Minibinder design against Mucilaginibacter RelE

The target was RelE, the mRNA-degrading endonuclease of a RelBE toxin-antitoxin system from Mucilaginibacter.

Target sequence: MNNRVEVSPEFIRDIKPLAKKYHSLKESVDNLQRQLIENPFLGDSYGSGIFKVRLADKSKGGGKSGGVRVLYYHLEKTSTGIVILLTNIYTKSELGTISKKDAVKQLDDIIREYKSDNVVKNGW

Starting binder: DDFAEIMEVLFRPQRRRFKELLIELEEMKKNGGKYSDNEIKELEKEIKRYEKRLKILEELIKKNQ

Predicted complex (target, then binder):
């Protein structure tokens, strides 16, 4: 299994303001990427290839319910593995819970931007 | 946390993948005749996609230092 993790412009827009609030975010996303390469089904399935995973945040001490959440999508299934696209990162206190319906609704736009030749310029 | 440092961590696997793809392309060109033109073209297309993303990432990191 040769899984890969890719990052969407929407994820980068989401994480930028969070970086100022959370001291362990770098370590948490680094760890998440390694975990996803080993297990591309981490967290809860939202259906349609969308998953939600909660990140532990040691700096807050608040366990899973108070921490950071990531949505990711199985962008492609190849003969060698799954290409995982990170689509969103958020906290419960800032946006509440992104519903399954909302995650599915916005996914097409996120994928389109990710695949565009100009997408990184617009997302940064 | 520092946004630039987070971006570096987040894209480290893609930098590694880009380097791996460049090595694969060199191997294919050394063994000309073993690989179809389409296989080489598809690999070059993927390499260009990663190159574009990494260049923009480098600009983003520089802008936020």
């Amino acid at each position: 299994m040769n899984n890969r993790v890719e990052v969407s412009p929407e994820f980068i827009r989401d994480i930028k303001p969070l970086a100022k609030k959370y001291h362990s975010l770098k370590e948490s996303v680094d760890n998440l990427q390694r975990q996803l390469i080993e297990n591309p089904f981490l967290g809860d399935s939202y259906g349609s290839g969308i998953f939600k995973v909660r990140l532990a945040d040691k700096s807050k001490g608040g366990g899973k319910s108070g921490g950071v959440r990531v949505l990711y999508y199985h962008l492609e299934k190849t003969s060698t593995g799954i290409v995982i696209l990170l689509t969103n990162i958020y906290t419960k206190s800032e946006l509440g819970t992104i519903s399954k319906k909302d995650a599915v609704k916005q996914l097409d736009d996120i994928i389109r931007e990710y695949k565009s030749d100009n997408v990184v310029k617009n997302g940064w | 946390d520092d946004f630039a440092e987070i971006m570096e961590v987040l894209f480290r696997p893609q930098r590694r993948r880009f380097k791996e793809l460049l090595i694969e392309l060199e191997e294919m060109k050394k063994n000309g005749g073993k690989y179809s033109d389409n296989e080489i073209k598809e690999l070059e297309k993927e390499i260009k996609r990663y190159e574009k993303r990494l260049k923009i990432l480098e600009e983003l990191i520089k802008k936020n230092q």

Binding was never measured; all structures and effects described here came from computational prediction.

1. The first candidate combined Lys52Asn and Arg53Trp in the binder's second helix. Lys52 had grazed target Asp117, while Arg53 had formed a salt bridge with target Glu6 and hydrogen-bonded to and packed against target Tyr114. Predicted binding after these changes was about the same, and the starting design remained the incumbent. Asn52 stayed marginal, Trp53 lay against target Ser8, Pro9, Ile12, Val119 and Trp124, and binder Phe11 lost contact with that tryptophan. New packing may have offset the lost polar bonds.

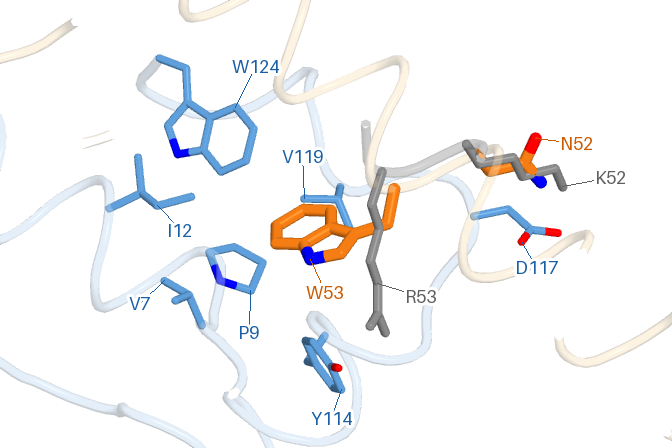
Arg53Trp and Lys52Asn, with old side chains in gray, new ones in orange and target residues, including Pro9, Ile12, Tyr114, Asp117 and Trp124, in blue. In every panel, a dashed line is a polar contact in that particular model; the text counts only contacts that most of the models share.

2. Change: Pro13Val, in the first helix, where the proline had rested against target Gln33. Predicted effect on the binder's hold: much looser. The candidate had no reliable bound position. Proline's ring restricts the backbone, so it may have set a local shape that the interface needed.

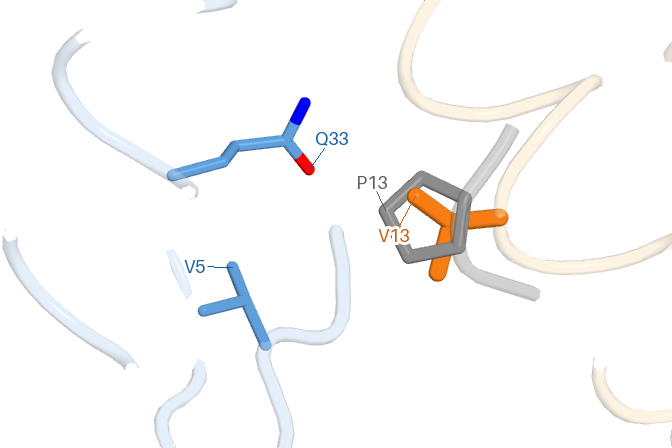
Pro13Val overlaid on the incumbent's pose, beside target Val5 and Gln33.

3. This candidate carried Phe3Tyr, Met7Arg and Arg53Glu. Phe3 had packed against target Ile12 and Lys16, Met7 against target Ile12, and Arg53 had bonded to target Glu6 and Tyr114. With these changes, predicted affinity fell sharply, and the binder could not be placed with confidence. A charge beside the target's nonpolar Ile12 or an acid facing its Glu6 could have been responsible, but neither was tested alone.

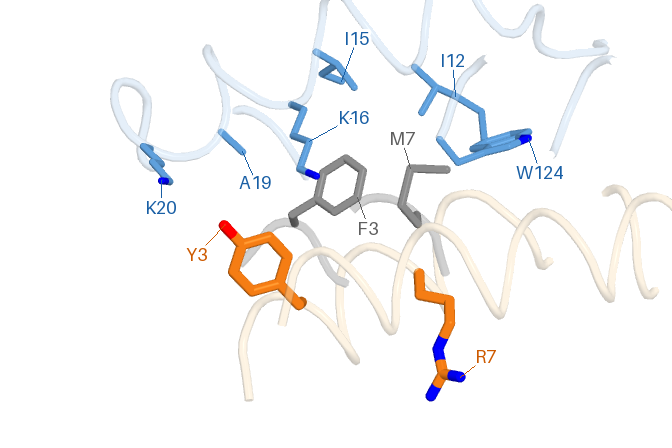
Phe3Tyr and Met7Arg overlaid on the incumbent's pose, near target Ile12, Lys16 and Trp124.

4. Phe3Tyr and Arg17Tyr in the first helix were joined by Arg53His in the second. Phe3 had touched target Ile12 and Lys16, Arg17 had lain against target Arg4, and Arg53 had engaged target Glu6 and Tyr114. Modelled binding afterwards was far weaker. No dependable complex emerged, leaving no contacts from which to apportion the loss.

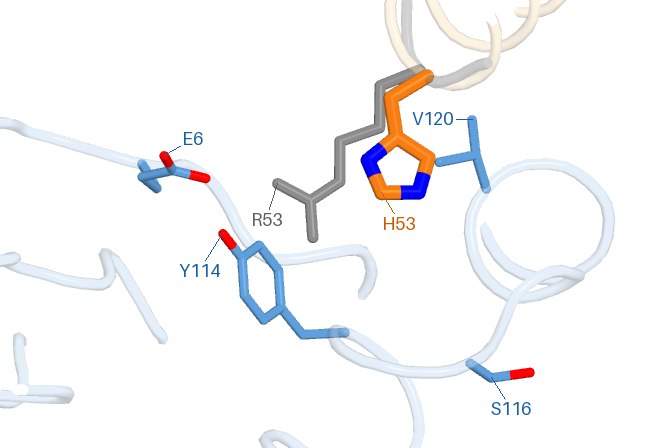
Arg53His overlaid on the incumbent's pose, with target Glu6, Tyr114 and Val120.

5. Change: Arg53Ala, removing the side chain that had linked target Glu6 and Tyr114. Expected effect on the binder's hold: looser. Ala53 made no lasting contact, and binder Phe11 left target Trp124. New contacts, including binder Asp2 with target His23 and binder Glu46 with target Arg4, did not compensate. Alanine presumably offered neither arginine's polar bonds nor tryptophan's broad packing surface.

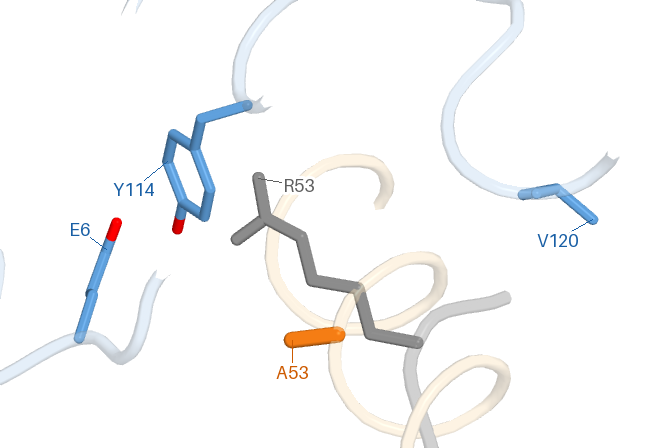
Arg53Ala near target Glu6, Tyr114 and Val120.

6. The changes were Ile6Leu in the first helix and Glu46Arg in the second. Ile6 had nestled against target Ala19, Leu25 and Lys26, and Glu46 had only brushed target Arg4. With the pair, computed affinity dropped steeply. Leu6 packed against target Ile15, Lys26 and Val29, Arg46 brought positive charge close to target Arg4, and binder Phe11 lost target Trp124. Altered packing, repulsion or both may have outweighed the contacts gained elsewhere.

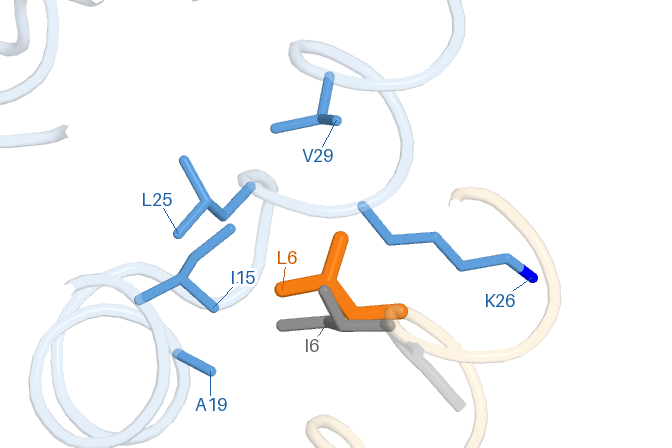
Ile6Leu among target Ile15, Ala19, Leu25, Lys26 and Val29.

7. Arg17Tyr was paired with Lys52Arg. Arg17 had packed against target Arg4 despite their like charges, and Lys52 had scarcely reached target Asp117. Predicted binding after these changes was stronger, and this candidate became the incumbent. Tyr17 kept the packing without the repulsion, Arg52 formed a salt bridge with target Asp117, and binder Ile6 added contact with target Ile15. Either change could have contributed.

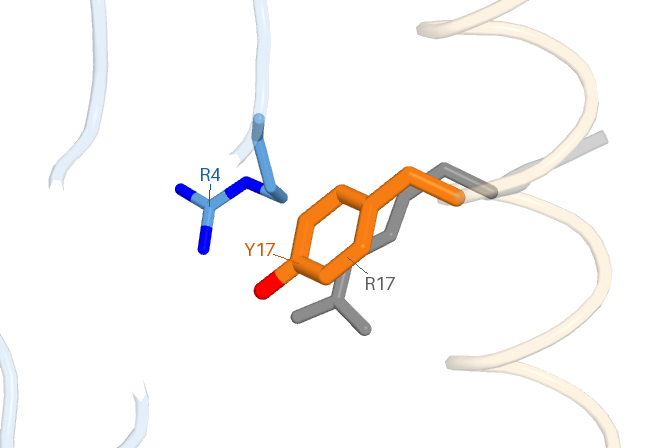
Arg17Tyr beside target Arg4.

8. Changes: Asp1Tyr, at the binder's N-terminus, and Tyr17Glu. In this incumbent's model Asp1 had no persistent contact, while Tyr17 lay against target Arg4. Predicted effect on the binder's hold: much looser. Tyr1 found no steady partner, and Glu17 both packed against target Arg4 and formed a salt bridge with it. The contacts did not explain the loss, and the new ion pair was no guarantee of improvement.

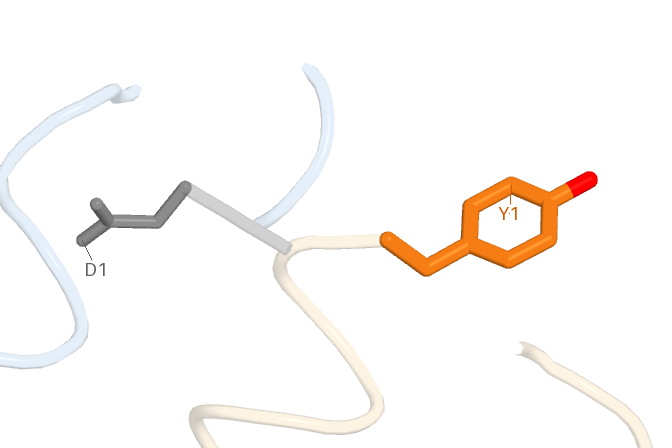
Asp1Tyr, with the incumbent overlaid on the candidate's pose and no target residue near enough to draw.

9. This candidate combined Glu5Asp in the first helix with Arg49Lys and Leu57Phe in the second. Glu5 had formed a salt bridge with target Lys26, while Arg49 and Leu57 had skimmed target Tyr114 and Trp124, respectively. With all three, predicted affinity rose, making this the incumbent. Asp5 gave up the salt bridge and Lys49 had no stable contact, but Phe57 packed against target Trp124 and binder Tyr50 gained a hydrogen bond to target Arg4. Aromatic packing was a plausible benefit, though it was not isolated.

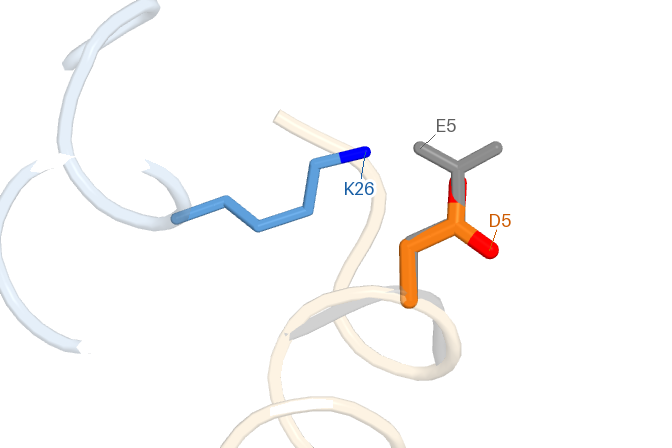
Glu5Asp beside target Lys26.

10. Tyr17Arg restored the original residue where tyrosine had lain against target Arg4. Computed binding after this change was weaker, so Tyr17 stayed. Arg17 still packed there but again brought like charges together, and binder Tyr50 lost its hydrogen bond to target Arg4 and its packing on target Glu6. This single change suggested that a neutral ring suited the site better than a positive charge.

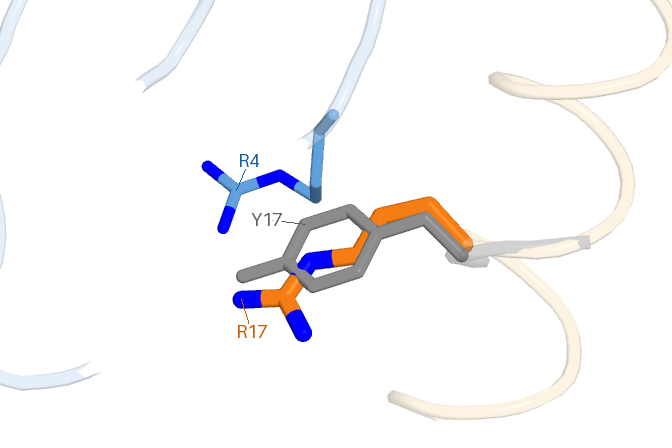
Tyr17Arg next to target Arg4.

11. Change: Pro13Glu, replacing the ring that had packed against target Gln33. Modelled effect on the binder's hold: looser. Glu13 lost that packing and only grazed target Val5. The loss was milder than with valine, but both results pointed to a need for proline's shape or backbone constraint.

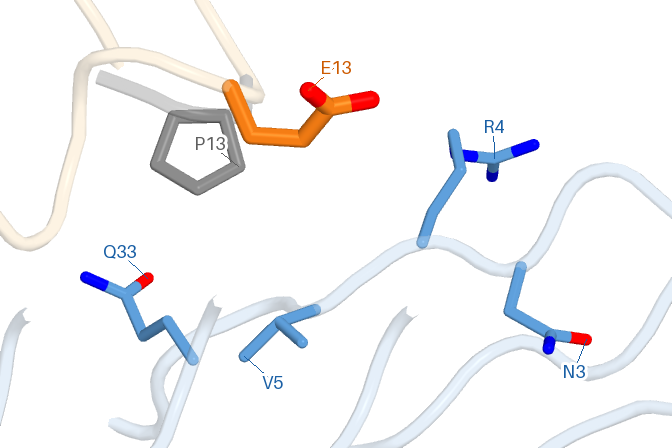
Pro13Glu with target Asn3, Arg4, Val5 and Gln33.

12. Phe3Leu reduced a first-helix side chain that had touched target Ile12, Lys16 and Ala19. With it, predicted affinity rose, and the candidate became the incumbent. Leu3 retained only target Lys16, and binder Leu10 lost contact with target Ile15. These contacts did not account for the gain, although a smaller nonpolar residue may have let the helix sit more comfortably.

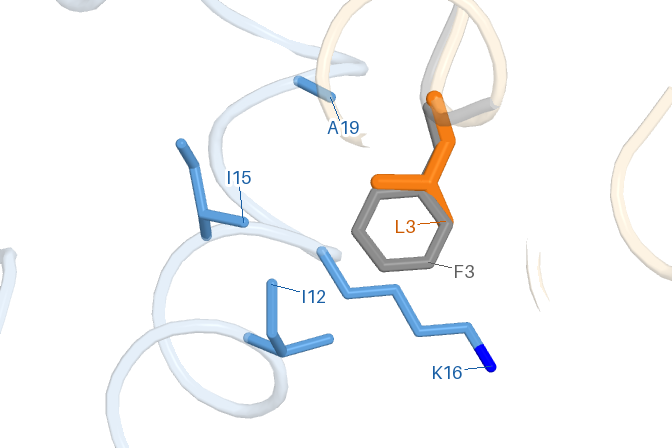
Phe3Leu near target Ile12, Ile15, Lys16 and Ala19.

13. Ile56Val shortened a second-helix side chain that had packed against target Val120 and Trp124. Expected binding after the change was essentially the same, and the incumbent kept Ile56. Val56 reached both partners, so isoleucine's extra carbon appeared dispensable.

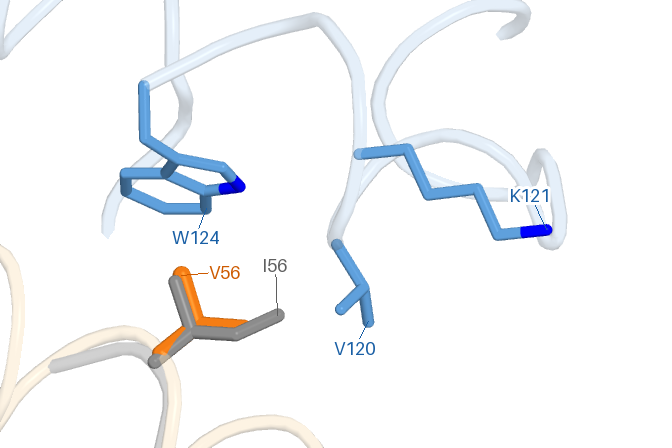
Ile56Val with target Val120, Lys121 and Trp124.

14. Changes: Arg12Lys, Glu46Arg and Tyr50Ala. Arg12 had formed a salt bridge with target Asp30, Glu46 had brushed target Arg4, and Tyr50 had hydrogen-bonded to target Arg4 and Glu6 while packing on the latter. Predicted effect on the binder's hold: far looser. Lys12 preserved the salt bridge, but neither Arg46 nor Ala50 held a contact. Losing tyrosine's ring and hydroxyl was a likely cause, though Glu46Arg had also appeared in an earlier large predicted loss.

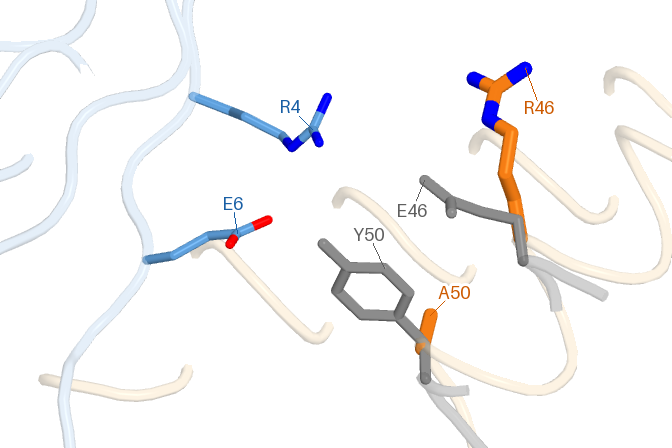
Tyr50Ala and Glu46Arg near target Arg4 and Glu6.

15. This candidate carried Asp1Phe, Gln14Asn and Arg53His. In the incumbent, Asp1 had packed on target His23 and hydrogen-bonded to the backbone of target Ala19, Leu25 and Lys26. Gln14 had lain against target Glu6, and Arg53 had bonded to target Glu6 and Tyr114. With these changes, modelled affinity fell a long way. Phe1 had no lasting partner, Asn14 made only glancing contacts, and His53 kept just the packing on target Tyr114. Contacts with target Gln33 also shifted. The polar losses probably added up.

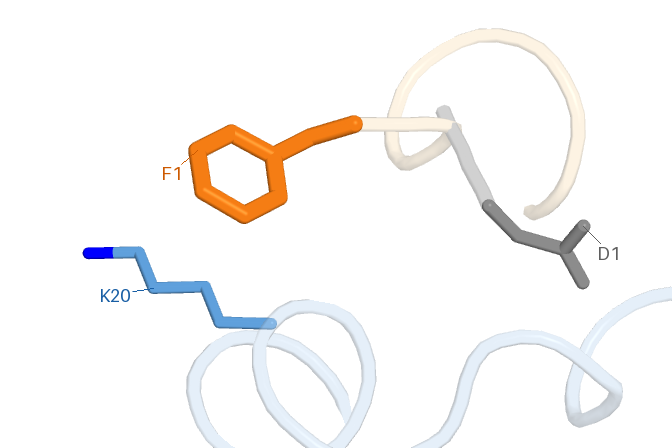
Asp1Phe near target Lys20, with the incumbent overlaid on the candidate's pose.

16. Leu10Gln altered a first-helix residue that had sat against target Val7, Phe11 and Val29. Predicted binding after this change was much weaker, and no trustworthy bound arrangement was found. Glutamine's amide would probably have shed water without finding hydrogen-bond partners in this nonpolar patch.

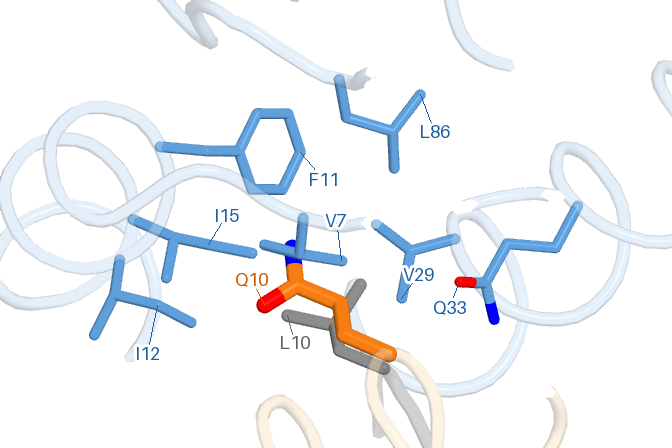
Leu10Gln overlaid on the incumbent's pose, among target residues including Val7, Phe11, Val29 and Leu86.

17. Changes: Tyr17Arg and Ile56Trp. Tyr17 had packed against target Arg4, and Ile56 against target Val120 and Trp124. Computed effect on the binder's hold: much looser. Arg17 again faced a like charge. Trp56 touched target Val120 and hydrogen-bonded to its backbone, but neither it nor binder Phe57 packed on target Trp124. Tyr17Arg alone had cost less in an earlier incumbent, suggesting that the bulky tryptophan added to the loss.

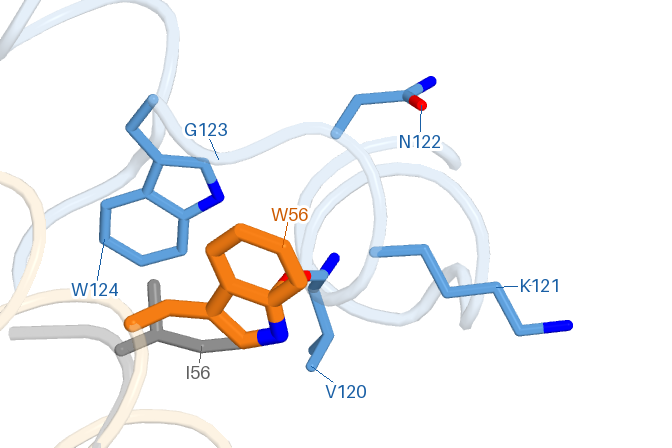
Ile56Trp beside target residues Val120 through Trp124.

18. Asp1Val was combined with Val9His. Asp1 had engaged target His23 and the nearby backbone, while Val9 had packed against target Lys26 and Asp30 and made a backbone hydrogen bond to target Gln33. With the pair, predicted affinity fell. Val1 kept only target His23, and His9 retained its packing but traded the Gln33 bond for one to target Asp30. Binder Arg12 lost its salt bridge to that aspartate, and binder Ile6 and Pro13 also lost packing. Either change may have unsettled the first helix.

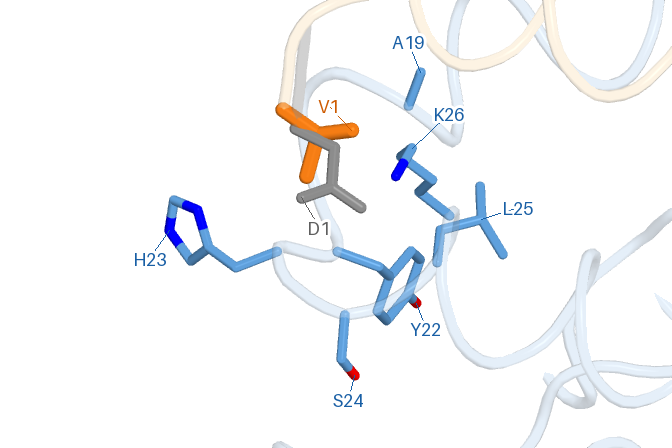
Asp1Val with target Ala19, His23, Leu25 and Lys26.

Candidate 12 was the best design overall, with a confidently modelled interface and far stronger predicted binding than the start. It carried Phe3Leu, Glu5Asp, Arg17Tyr, Arg49Lys, Lys52Arg and Leu57Phe.

Final binder: DDLADIMEVLFRPQRRYFKELLIELEEMKKNGGKYSDNEIKELEKEIKKYERRLKIFEELIKKNQ

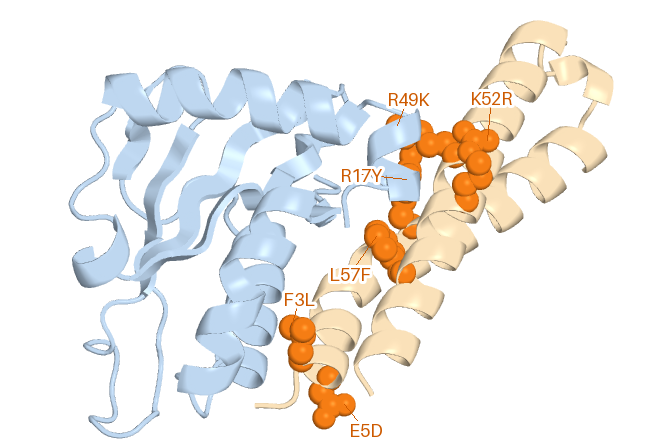
The final complex, with the target in pale blue, the binder in pale orange and side chains that differ from the start as orange spheres.

The predictions favored nonpolar packing along the binder's first helix, most clearly Leu10 against target Val7, Phe11 and Val29, supported by Ile6 and Val9. Leucine was preferred to phenylalanine at binder position 3, and proline to valine or glutamate at 13. Around target Trp124, the final model placed binder Phe11, Ile56, Phe57 and Leu60, with valine serving about equally at 56.

At the target's Arg4 and Glu6, the predictions favored neutral Tyr17 for packing, hydrogen-bonding Tyr50, and Arg53 for a salt bridge to the glutamate, although Trp53 with Asn52 was comparable. Binder Asp1 bonded to target backbone and binder Arg12 paired with target Asp30, but neither was changed alone. The salt bridge from binder Arg52 to target Asp117 was not a steady feature of the final model.

The clearest things to avoid, by prediction, were a polar side chain at binder position 10, replacement of Pro13, a positive charge at 17 and truncation at 53. Large bulk at 56, arginine at 46 and removal of Tyr50 or Asp1 were also suspect, though only from combined changes.